# How a nanobody reads a PDZ domain surface

The target is a PDZ domain-containing protein from *Ideonella sakaiensis*, and the binder is a nanobody. PDZ domains commonly recognise the tail ends of other proteins.

Target sequence: MGVDTGLLVAQASGPAAAAGISQGDVLLSINGAPAGNIDEVRAAVAKADKTVAVLIWRDGNKIFVPVRLG

Starting binder: EVQLLESGGGLVQPGGSLRLSCAASGRTSSIKLMGWFRQAPGKGREFVATILWGSGRTYYGDSVKGRFTISRDNSKNTAYLQMNSLRAEDTAVYYCAATTDSLRNYRSESGYDYWGQGTQVTVSS

In silico complex, binder last:
């Protein structure tokens, strides 16, 4: 897994932005499930209760970011 | 919506350089990501490079990293692809692509909603 399959954040808002996710980040996974398309992201968020663990690629590093949903 | 027009393709010898341009028109203020794909005969479209329109951050395919540079001029709504150290395997039709969505797979053609008609680049001795 790397930047080859992730989703590029062109604009961040809401809980993602509040958690420190910003434009230029690449979403790699959410709660361990690959973030290959928008539908997978929506499904993972819909299944989550309070928080999701988002893995992002930023400036050559993989970073886990906890994102509070509610 | 958004229309894209590529230019700058041509015939060049191995080791040479070319600069491609992609001019955007229409609802250009909505563009979030603009980039390049290429298609060699008998192959699928391969991701080349993309640029975040707001920040100017750039992303490259592995086969072109270090040789190609993508840039943009917001005042002209134009993206550029400077291609250096060209090789025979760079021969392809190069397509400009753009999306207005904020979260997309930048390496997949399905991540882009708008496409140009392509410009031919041929690298041959």
């Amino acid at each position: 897994m790397g930047v080859d399959t992730g989703l590029l954040v062109a604009q961040a808002s809401g809980p993602a932005a509040a958690a420190g996710i910003s434009q230029g980040d690449v979403l790699l996974s959410i709660n361990g499930a690959p973030a290959g398309n928008i539908d997978e992201v929506r499904a993972a968020v819909a299944k989550a209760d309070k928080t999701v663990a988002v893995l992002i690629w930023r400036d050559g590093n993989k970073i886990f970011v906890p994102v509070r949903l509610g | 919506e958004v229309q894209l027009l590529e230019s700058g393709g041509g015939l060049v010898q191995p080791g040479g350089s070319l600069r491609l341009s992609c001019a955007a028109s229409g609802r250009t203020s909505s563009i979030k990501l603009m980039g390049w794909f290429r298609q060699a005969p008998g192959k699928g479209r391969e991701f080349v490079a993309t640029i975040l329109w707001g920040s100017g951050r750039t992303y490259y395919g592995d086969s072109v990293k270090g040789r190609f540079t993508i840039s943009r001029d917001n005042s002209k709504n134009t993206a550029y692809l400077q291609m250096n150290s060209l090789r025979a395997e760079d021969t392809a039709v190069y397509y400009c692509a753009a999306t207005t969505d904020s979260l997309r797979n930048y390496r997949s053609e399905s991540g882009y909603d708008y496409w140009g008609q392509g410009t031919q680049v041929t690298v041959s001795s």

Binder residues are numbered sequentially along the chain. All structures and binding effects described here are computed, not measured.

The target's site is mostly hydrophobic. Leu7, Leu8, Val9, Val26 and Leu27 lie in strands, with Ile38 on a helix nearby. Polar features surround them: the backbone of Gly24, the side chains of Gln11 and Gln23, and the acids Asp4 and Asp59.

The binder meets this surface with three loops. CDR1 brings Lys32 and Leu33, CDR2 brings Leu52, Ser55, Arg57 and Tyr59, and CDR3 brings Ser102 through Arg107. Each mutant below is compared with the incumbent, the best design so far, which at first is the starting binder.

## The Gly24 edge

The first mutant carries two CDR2 mutations, arginine 57 to glutamine and tyrosine 59 to glutamate. Arg57 packs on the target's Gly24 and forms a salt bridge with its Asp59. Tyr59 packs on the target's Leu8, while its side chain hydrogen-bonds to the backbone of Gly24. Carrying both mutations, the binder forms an interaction predicted to be far weaker than the incumbent's. Neither new side chain settles into a reliable position in the model. A likely reason is lost charge pairing, since glutamine is neutral, but the two effects cannot be separated. The incumbent stays.

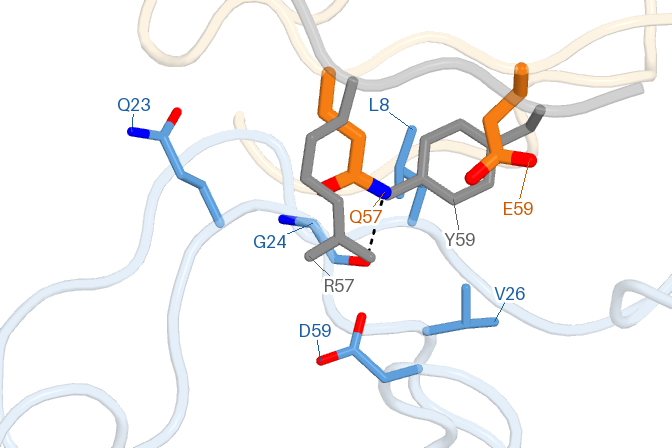
Arginine 57 to glutamine and tyrosine 59 to glutamate, with the old side chains in gray, the new ones in orange and the target's Leu8, Gln23, Gly24, Val26 and Asp59 in blue. These views use one predicted model apiece and draw its polar contacts as dashes; only those that persist from model to model count as bonds in the text.

The next mutant combines serine 55 to arginine with tyrosine 59 to serine. Ser55 packs on the target's Gln23, and Tyr59 holds the Leu8 and Gly24 contacts already described. Introducing the pair into the binder sharply lowers its predicted affinity for the target. The model places neither replacement with confidence. Serine is much smaller than tyrosine and has no ring to cover Leu8, which may contribute, though the arginine could share the blame. The incumbent is unchanged.

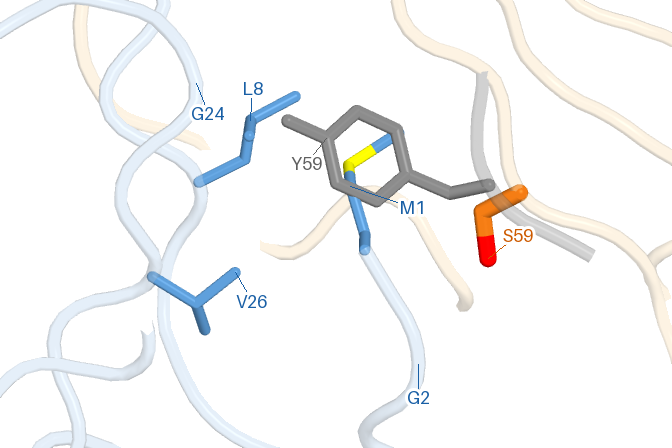
Tyrosine 59 to serine, beside the target's Leu8, Gly24 and Val26.

## Along CDR3 and across Leu8

Two CDR3 mutations come together here: serine 102 to arginine and arginine 107 to leucine. Ser102 packs on the target's Gln11, and its backbone hydrogen-bonds with the backbones of Ala10 and Gln11. Arg107 packs on the target's Asp4 and forms a salt bridge with it. Introduced into the binder, the pair gives a predicted affinity that is plainly compromised. The new contacts remain unresolved. Leucine carries no charge to pair with Asp4, a plausible part of the loss, but the share of each mutation is unknown. The incumbent stands.

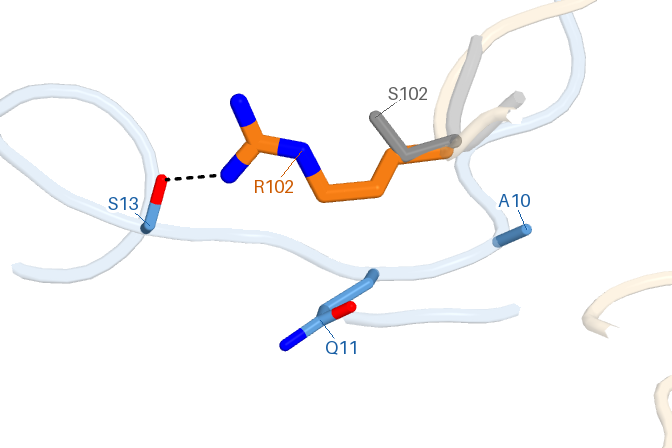
Serine 102 to arginine, near the target's Ala10, Gln11 and Ser13.

The following mutant joins leucine 33 to histidine in CDR1 with tyrosine 106 to tryptophan in CDR3. Both original residues pack on the target's Leu8, and the side chain of Tyr106 also hydrogen-bonds to the backbone of Val3. What the two mutations do to predicted binding is weaken it, by a clear margin. Neither new side chain has a trustworthy placement. Histidine is more polar than leucine and probably suits Leu8 less well, yet the tryptophan may matter too. The incumbent is kept.

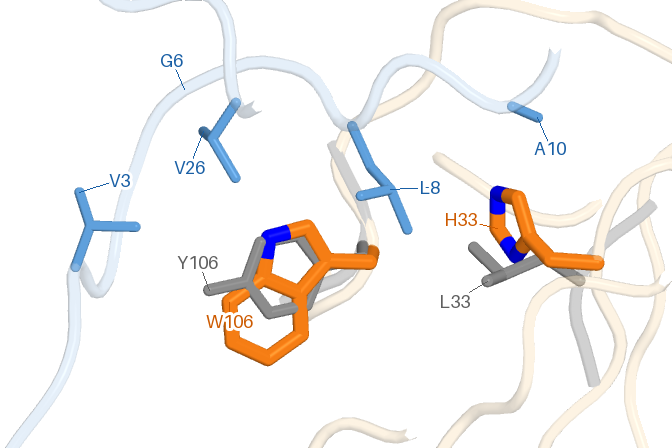
Leucine 33 to histidine and tyrosine 106 to tryptophan, around the target's Val3, Gly6, Leu8, Ala10 and Val26.

Now tyrosine 59 to asparagine is tried alone. The tyrosine still packs on the target's Leu8 and bonds to the Gly24 backbone. It is through this single mutation that the binder is modified, and its predicted affinity for the target falls steeply. The model offers no dependable contacts for Asn59. Asparagine is polar but lacks an aromatic ring, so it probably cannot replace the tyrosine's cover over Leu8. The incumbent remains.

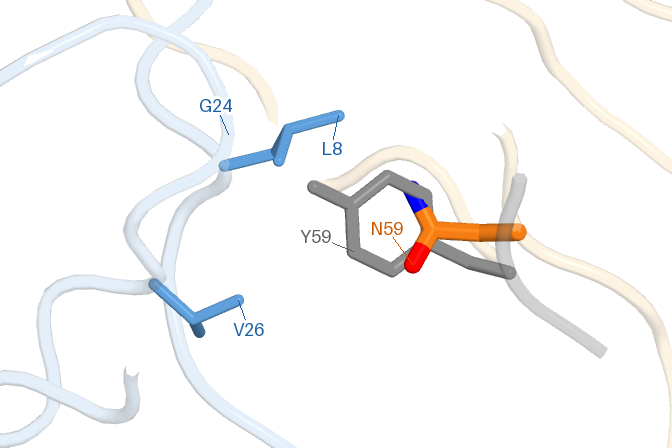
Tyrosine 59 to asparagine, facing the target's Leu8, Gly24 and Val26.

## The hydrophobic patch and the Ala10 strand end

Leucine 103 to methionine changes a CDR3 residue that packs on the target's Leu7, Val9 and Leu27. Bottom line on this mutation: predicted binding is essentially unaffected. Met103 keeps all three contacts and adds Ile38. Both side chains are hydrophobic and similar in size, which probably explains the near tie. The mutation is not carried forward.

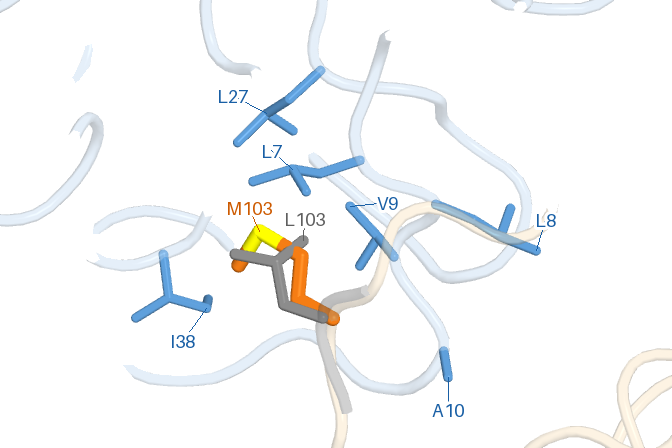
Leucine 103 to methionine, among the target's Leu7, Val9, Leu27 and Ile38.

Serine 102 to valine changes the neighbouring residue, whose backbone bonds with Ala10 and Gln11 and which also packs on Gln11. Carrying valine 102, the binder forms an interaction predicted to be stronger than the incumbent's. The backbone hydrogen bond with Ala10 and the packing on Gln11 remain, although the backbone bond with Gln11 is no longer seen. The contact list does not show a clear gain; valine's greater hydrophobicity may help. This mutant becomes the new incumbent.

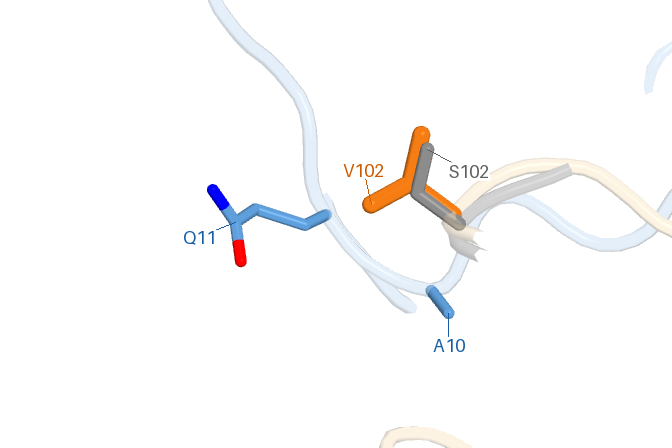
Serine 102 to valine, beside the target's Ala10 and Gln11.

With Val102 in place, leucine 33 to serine tests the CDR1 contact with the target's Leu8. Introducing this mutation into the binder lowers its predicted affinity for the target. Ser33 makes no lasting contact. Elsewhere, Ser55 gains a hydrogen bond to Gln23, while Lys32 loses its packing on Ala10. Serine is small and polar, so the missing hydrophobic contact with Leu8 is the likeliest cost. The incumbent keeps Leu33.

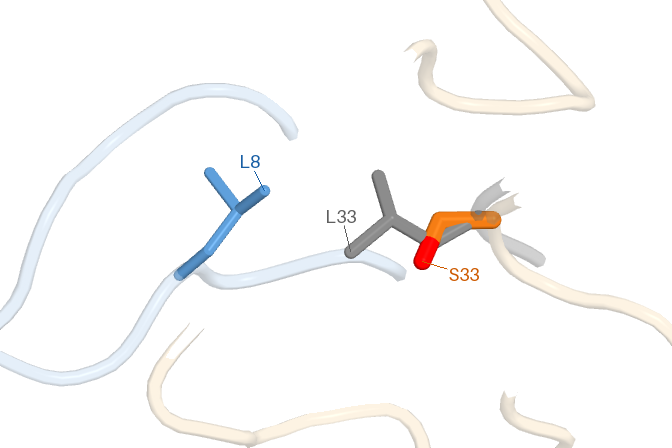
Leucine 33 to serine, opposite the target's Leu8.

Leucine 103 to aspartate puts a charge where the incumbent's leucine packs on the target's Leu7, Val9 and Ile38. Introduced into the binder, it gives a predicted affinity that is severely compromised. Asp103 has no reliable position in the model. A negative charge is poorly suited to such greasy surroundings, which probably accounts for the drop. Leu103 stays.

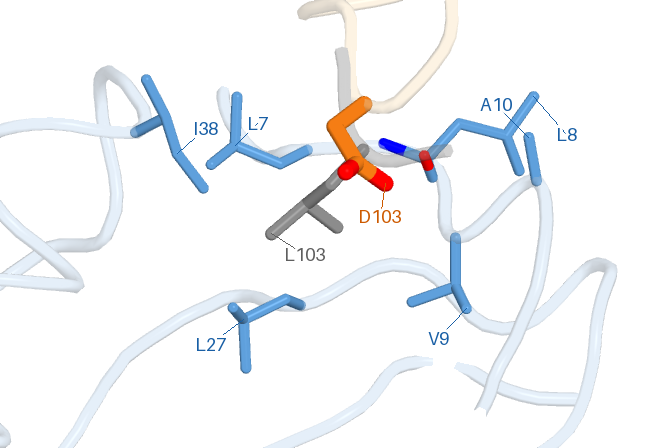
Leucine 103 to aspartate, against the target's Leu7, Val9, Leu27 and Ile38.

## The Gln23 corner

The next mutant combines glycine 54 to serine in CDR2 with aspartate 101 to glutamate in CDR3. Gly54 only grazes the target's Gln23, and Asp101 only grazes Ala10. What this pair does to predicted binding is strengthen it. Ser54 now hydrogen-bonds to Gln23, whereas Glu101 still makes only slight contact with Ala10. The new polar contact is a reasonable explanation, but the mutations were not tested apart. Both are carried forward in the new incumbent.

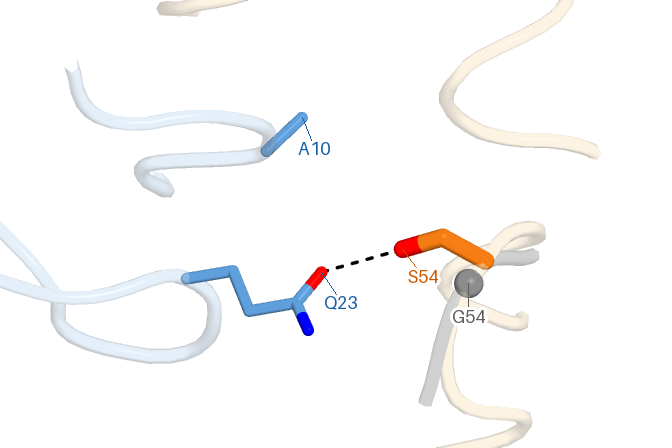
Glycine 54 to serine, near the target's Ala10 and Gln23.

Leucine 52 to asparagine alters a CDR2 residue that packs on the target's Ala10 and Gln23 in this incumbent. It is through this mutation that the binder is modified, and its predicted affinity for the target drops heavily. No settled contacts emerge for Asn52. Asparagine is more polar than leucine, and the loss of hydrophobic packing probably hurts. The incumbent retains Leu52.

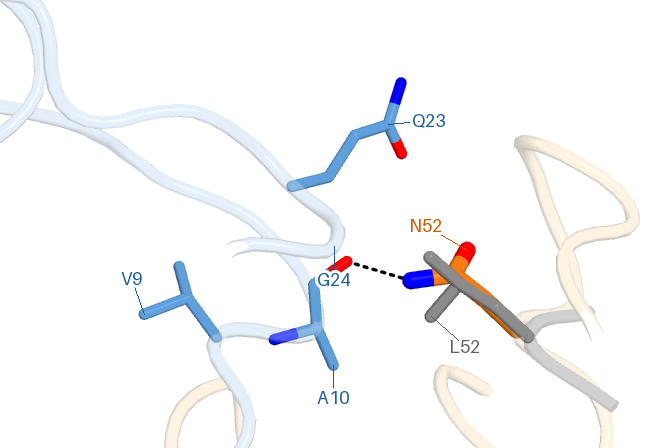
Leucine 52 to asparagine, close to the target's Val9, Ala10, Gln23 and Gly24.

Serine 54 to glutamine replaces the residue that hydrogen-bonds to Gln23 with a longer polar one. Bottom line on this mutation: predicted binding is about the same. Gln54 itself finds no stable partner. However, Ser55 gains a hydrogen bond to Gln23 and Leu52 packs on Leu8, while Lys32 gives up its packing on Ala10. These exchanges may roughly cancel. Ser54 stays in the incumbent.

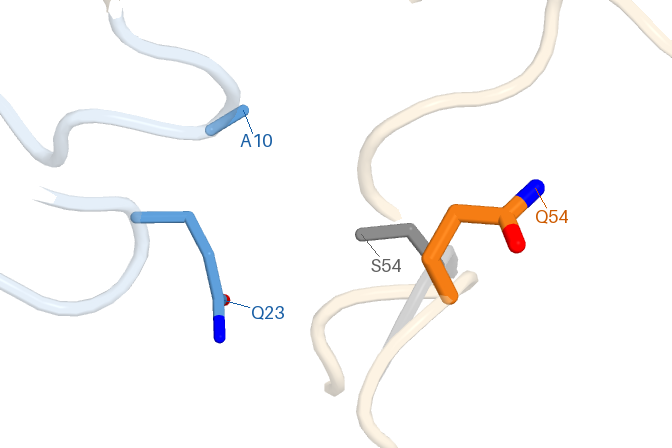
Serine 54 to glutamine, beside the target's Ala10 and Gln23.

Tyrosine 59 to histidine offers another ring at the position that packs on Leu8 and bonds to the Gly24 backbone. Carrying histidine 59, the binder forms an interaction predicted to be much weaker than the incumbent's. The histidine's contacts cannot be read from the model. Its ring is smaller and more polar than tyrosine's, perhaps a poorer match for Leu8. Tyr59 remains.

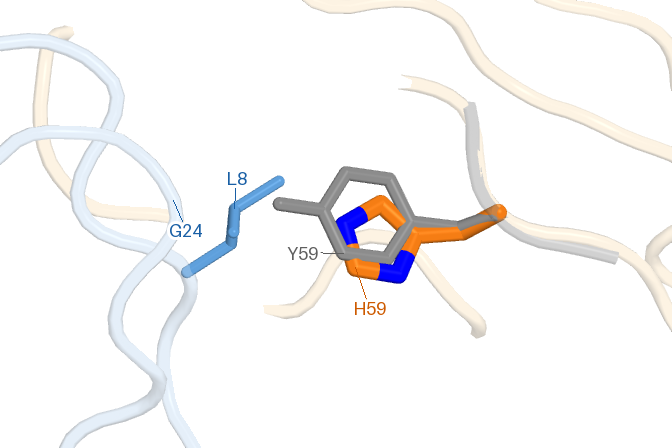
Tyrosine 59 to histidine, facing the target's Leu8 and Gly24.

## The Leu8 strand and its neighbours

Arginine 104 to methionine changes a CDR3 residue whose backbone hydrogen-bonds with the backbone of the target's Leu8. Introducing this mutation into the binder raises its predicted affinity for the target. Met104 keeps that bond and adds side-chain packing on Leu8. Around it, Leu52 exchanges packing on Gln23 for packing on Leu8, and the backbone of Val102 gains a bond with Gln11. A hydrophobic side chain probably suits Leu8 better than a charged one. The mutant becomes the incumbent.

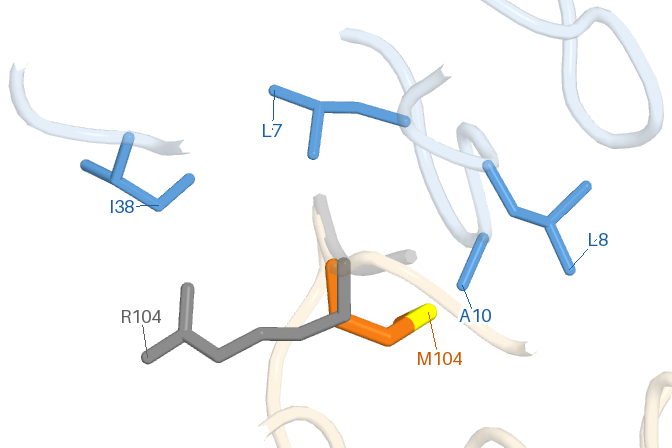
Arginine 104 to methionine, near the target's Leu7, Leu8, Ala10 and Ile38.

Leucine 103 to alanine shortens the side chain that packs on the target's Leu7, Val9, Leu27 and Ile38. Introduced into the binder, it gives a predicted affinity that is clearly compromised. Ala103 has only a faint contact with Leu8. Alanine is hydrophobic but small, so it probably leaves much of the patch uncovered. Leu103 is retained.

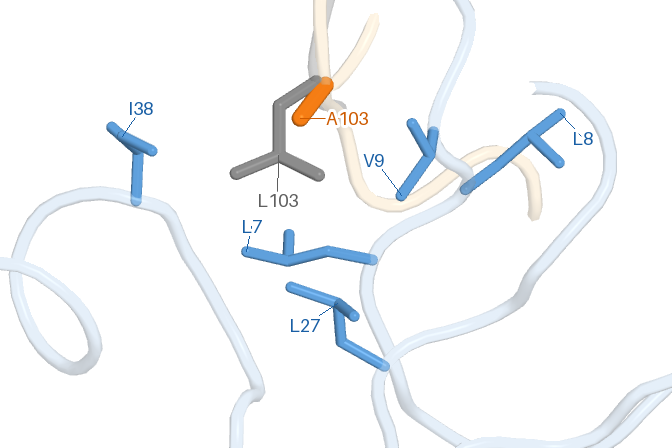
Leucine 103 to alanine, against the target's Leu7, Leu8, Val9, Leu27 and Ile38.

Tyrosine 59 to methionine swaps the ring that packs on Leu8, and the polar group that bonds to the Gly24 backbone, for a flexible hydrophobic chain. What this mutation does to predicted binding is weaken it. Met59 still packs on Leu8 but loses the Gly24 bond. Arg57 gains a hydrogen bond to the Gly24 backbone, evidently without full compensation. Hydrophobic contact alone seems insufficient here. The incumbent is unchanged.

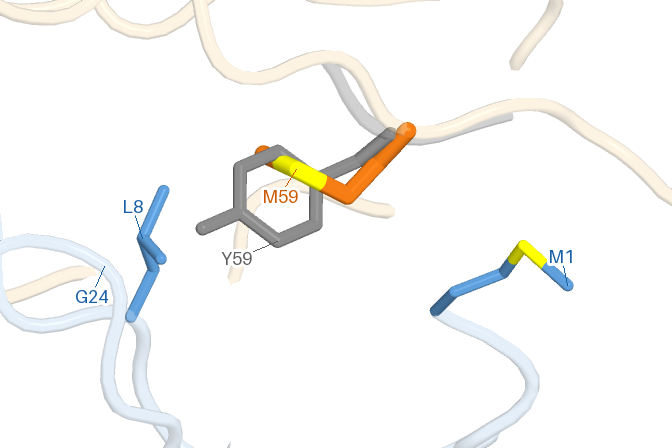
Tyrosine 59 to methionine, beside the target's Met1, Leu8 and Gly24.

Leucine 52 to arginine places a long, charged side chain where leucine packs on the target's Leu8 and Ala10. It is through this mutation that the binder is modified, and its predicted affinity for the target falls dramatically. Arg52 still packs on Leu8 but not on Ala10. Nearby, Arg57 loses its packing on Gly24 and Tyr59 loses its hydrogen bond there. The charge probably fits this hydrophobic spot badly. Leu52 stays.

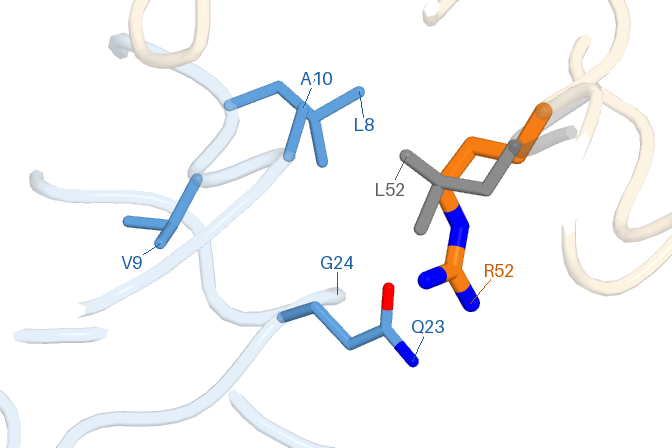
Leucine 52 to arginine, near the target's Leu8, Ala10, Gln23 and Gly24.

Finally, leucine 33 to arginine is combined with leucine 103 to isoleucine. Leu33 packs on the target's Leu8, and Leu103 packs on Leu7, Val9, Leu27 and Ile38. Bottom line on the pair: much poorer predicted binding. Neither replacement is placed convincingly. Arginine's charge near Leu8 is a likely problem, but isoleucine's part remains unknown. The incumbent holds.

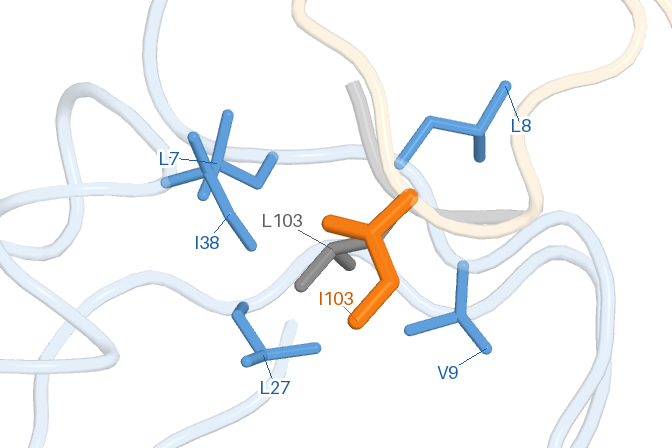
Leucine 103 to isoleucine, among the target's Leu7, Leu8, Val9, Leu27 and Ile38.

The best design overall therefore carries glycine 54 to serine, aspartate 101 to glutamate, serine 102 to valine and arginine 104 to methionine. Its predicted affinity is far better than the starting binder's, though its modelled interface earns only moderate confidence.

Final binder: EVQLLESGGGLVQPGGSLRLSCAASGRTSSIKLMGWFRQAPGKGREFVATILWSSGRTYYGDSVKGRFTISRDNSKNTAYLQMNSLRAEDTAVYYCAATTEVLMNYRSESGYDYWGQGTQVTVSS

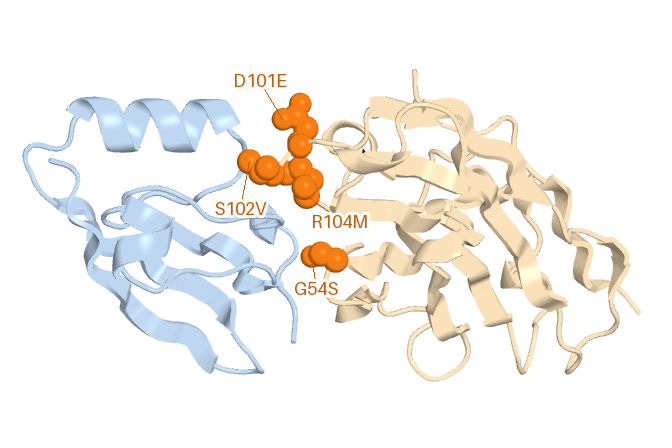
The whole final complex, with the target in pale blue, the binder in pale orange and the side chains that differ from the start as orange spheres.

## What this target wants from a binder

The predictions favor a hydrophobic core with selected polar contacts around it. At position 103, they favor a leucine or methionine that fills the patch of Leu7, Val9, Leu27 and Ile38. Alanine appears too small and aspartate is strongly disfavored; isoleucine is unresolved because it was tested only alongside another mutation.

Around the target's Leu8, leucine is favored at positions 33 and 52, and methionine at 104. Serine at 33, and asparagine or arginine at 52, are best avoided. Tyrosine at 59 is favored for combining contact with Leu8 and a bond to the Gly24 backbone: asparagine, histidine and methionine each fall short alone.

Valine is favored over serine at 102, where the backbone bond with Ala10 persists. Near Gln23, small polar residues at 54 and 55 look useful, but serine's benefit at 54 is tied to the change at 101, and glutamine at 54 does about as well. Arg57 and Arg107 sit sensibly beside Asp59 and Asp4, and Tyr106 lies against Leu8, but their replacements were tested only in pairs. Keeping them is a cautious choice rather than a proven need.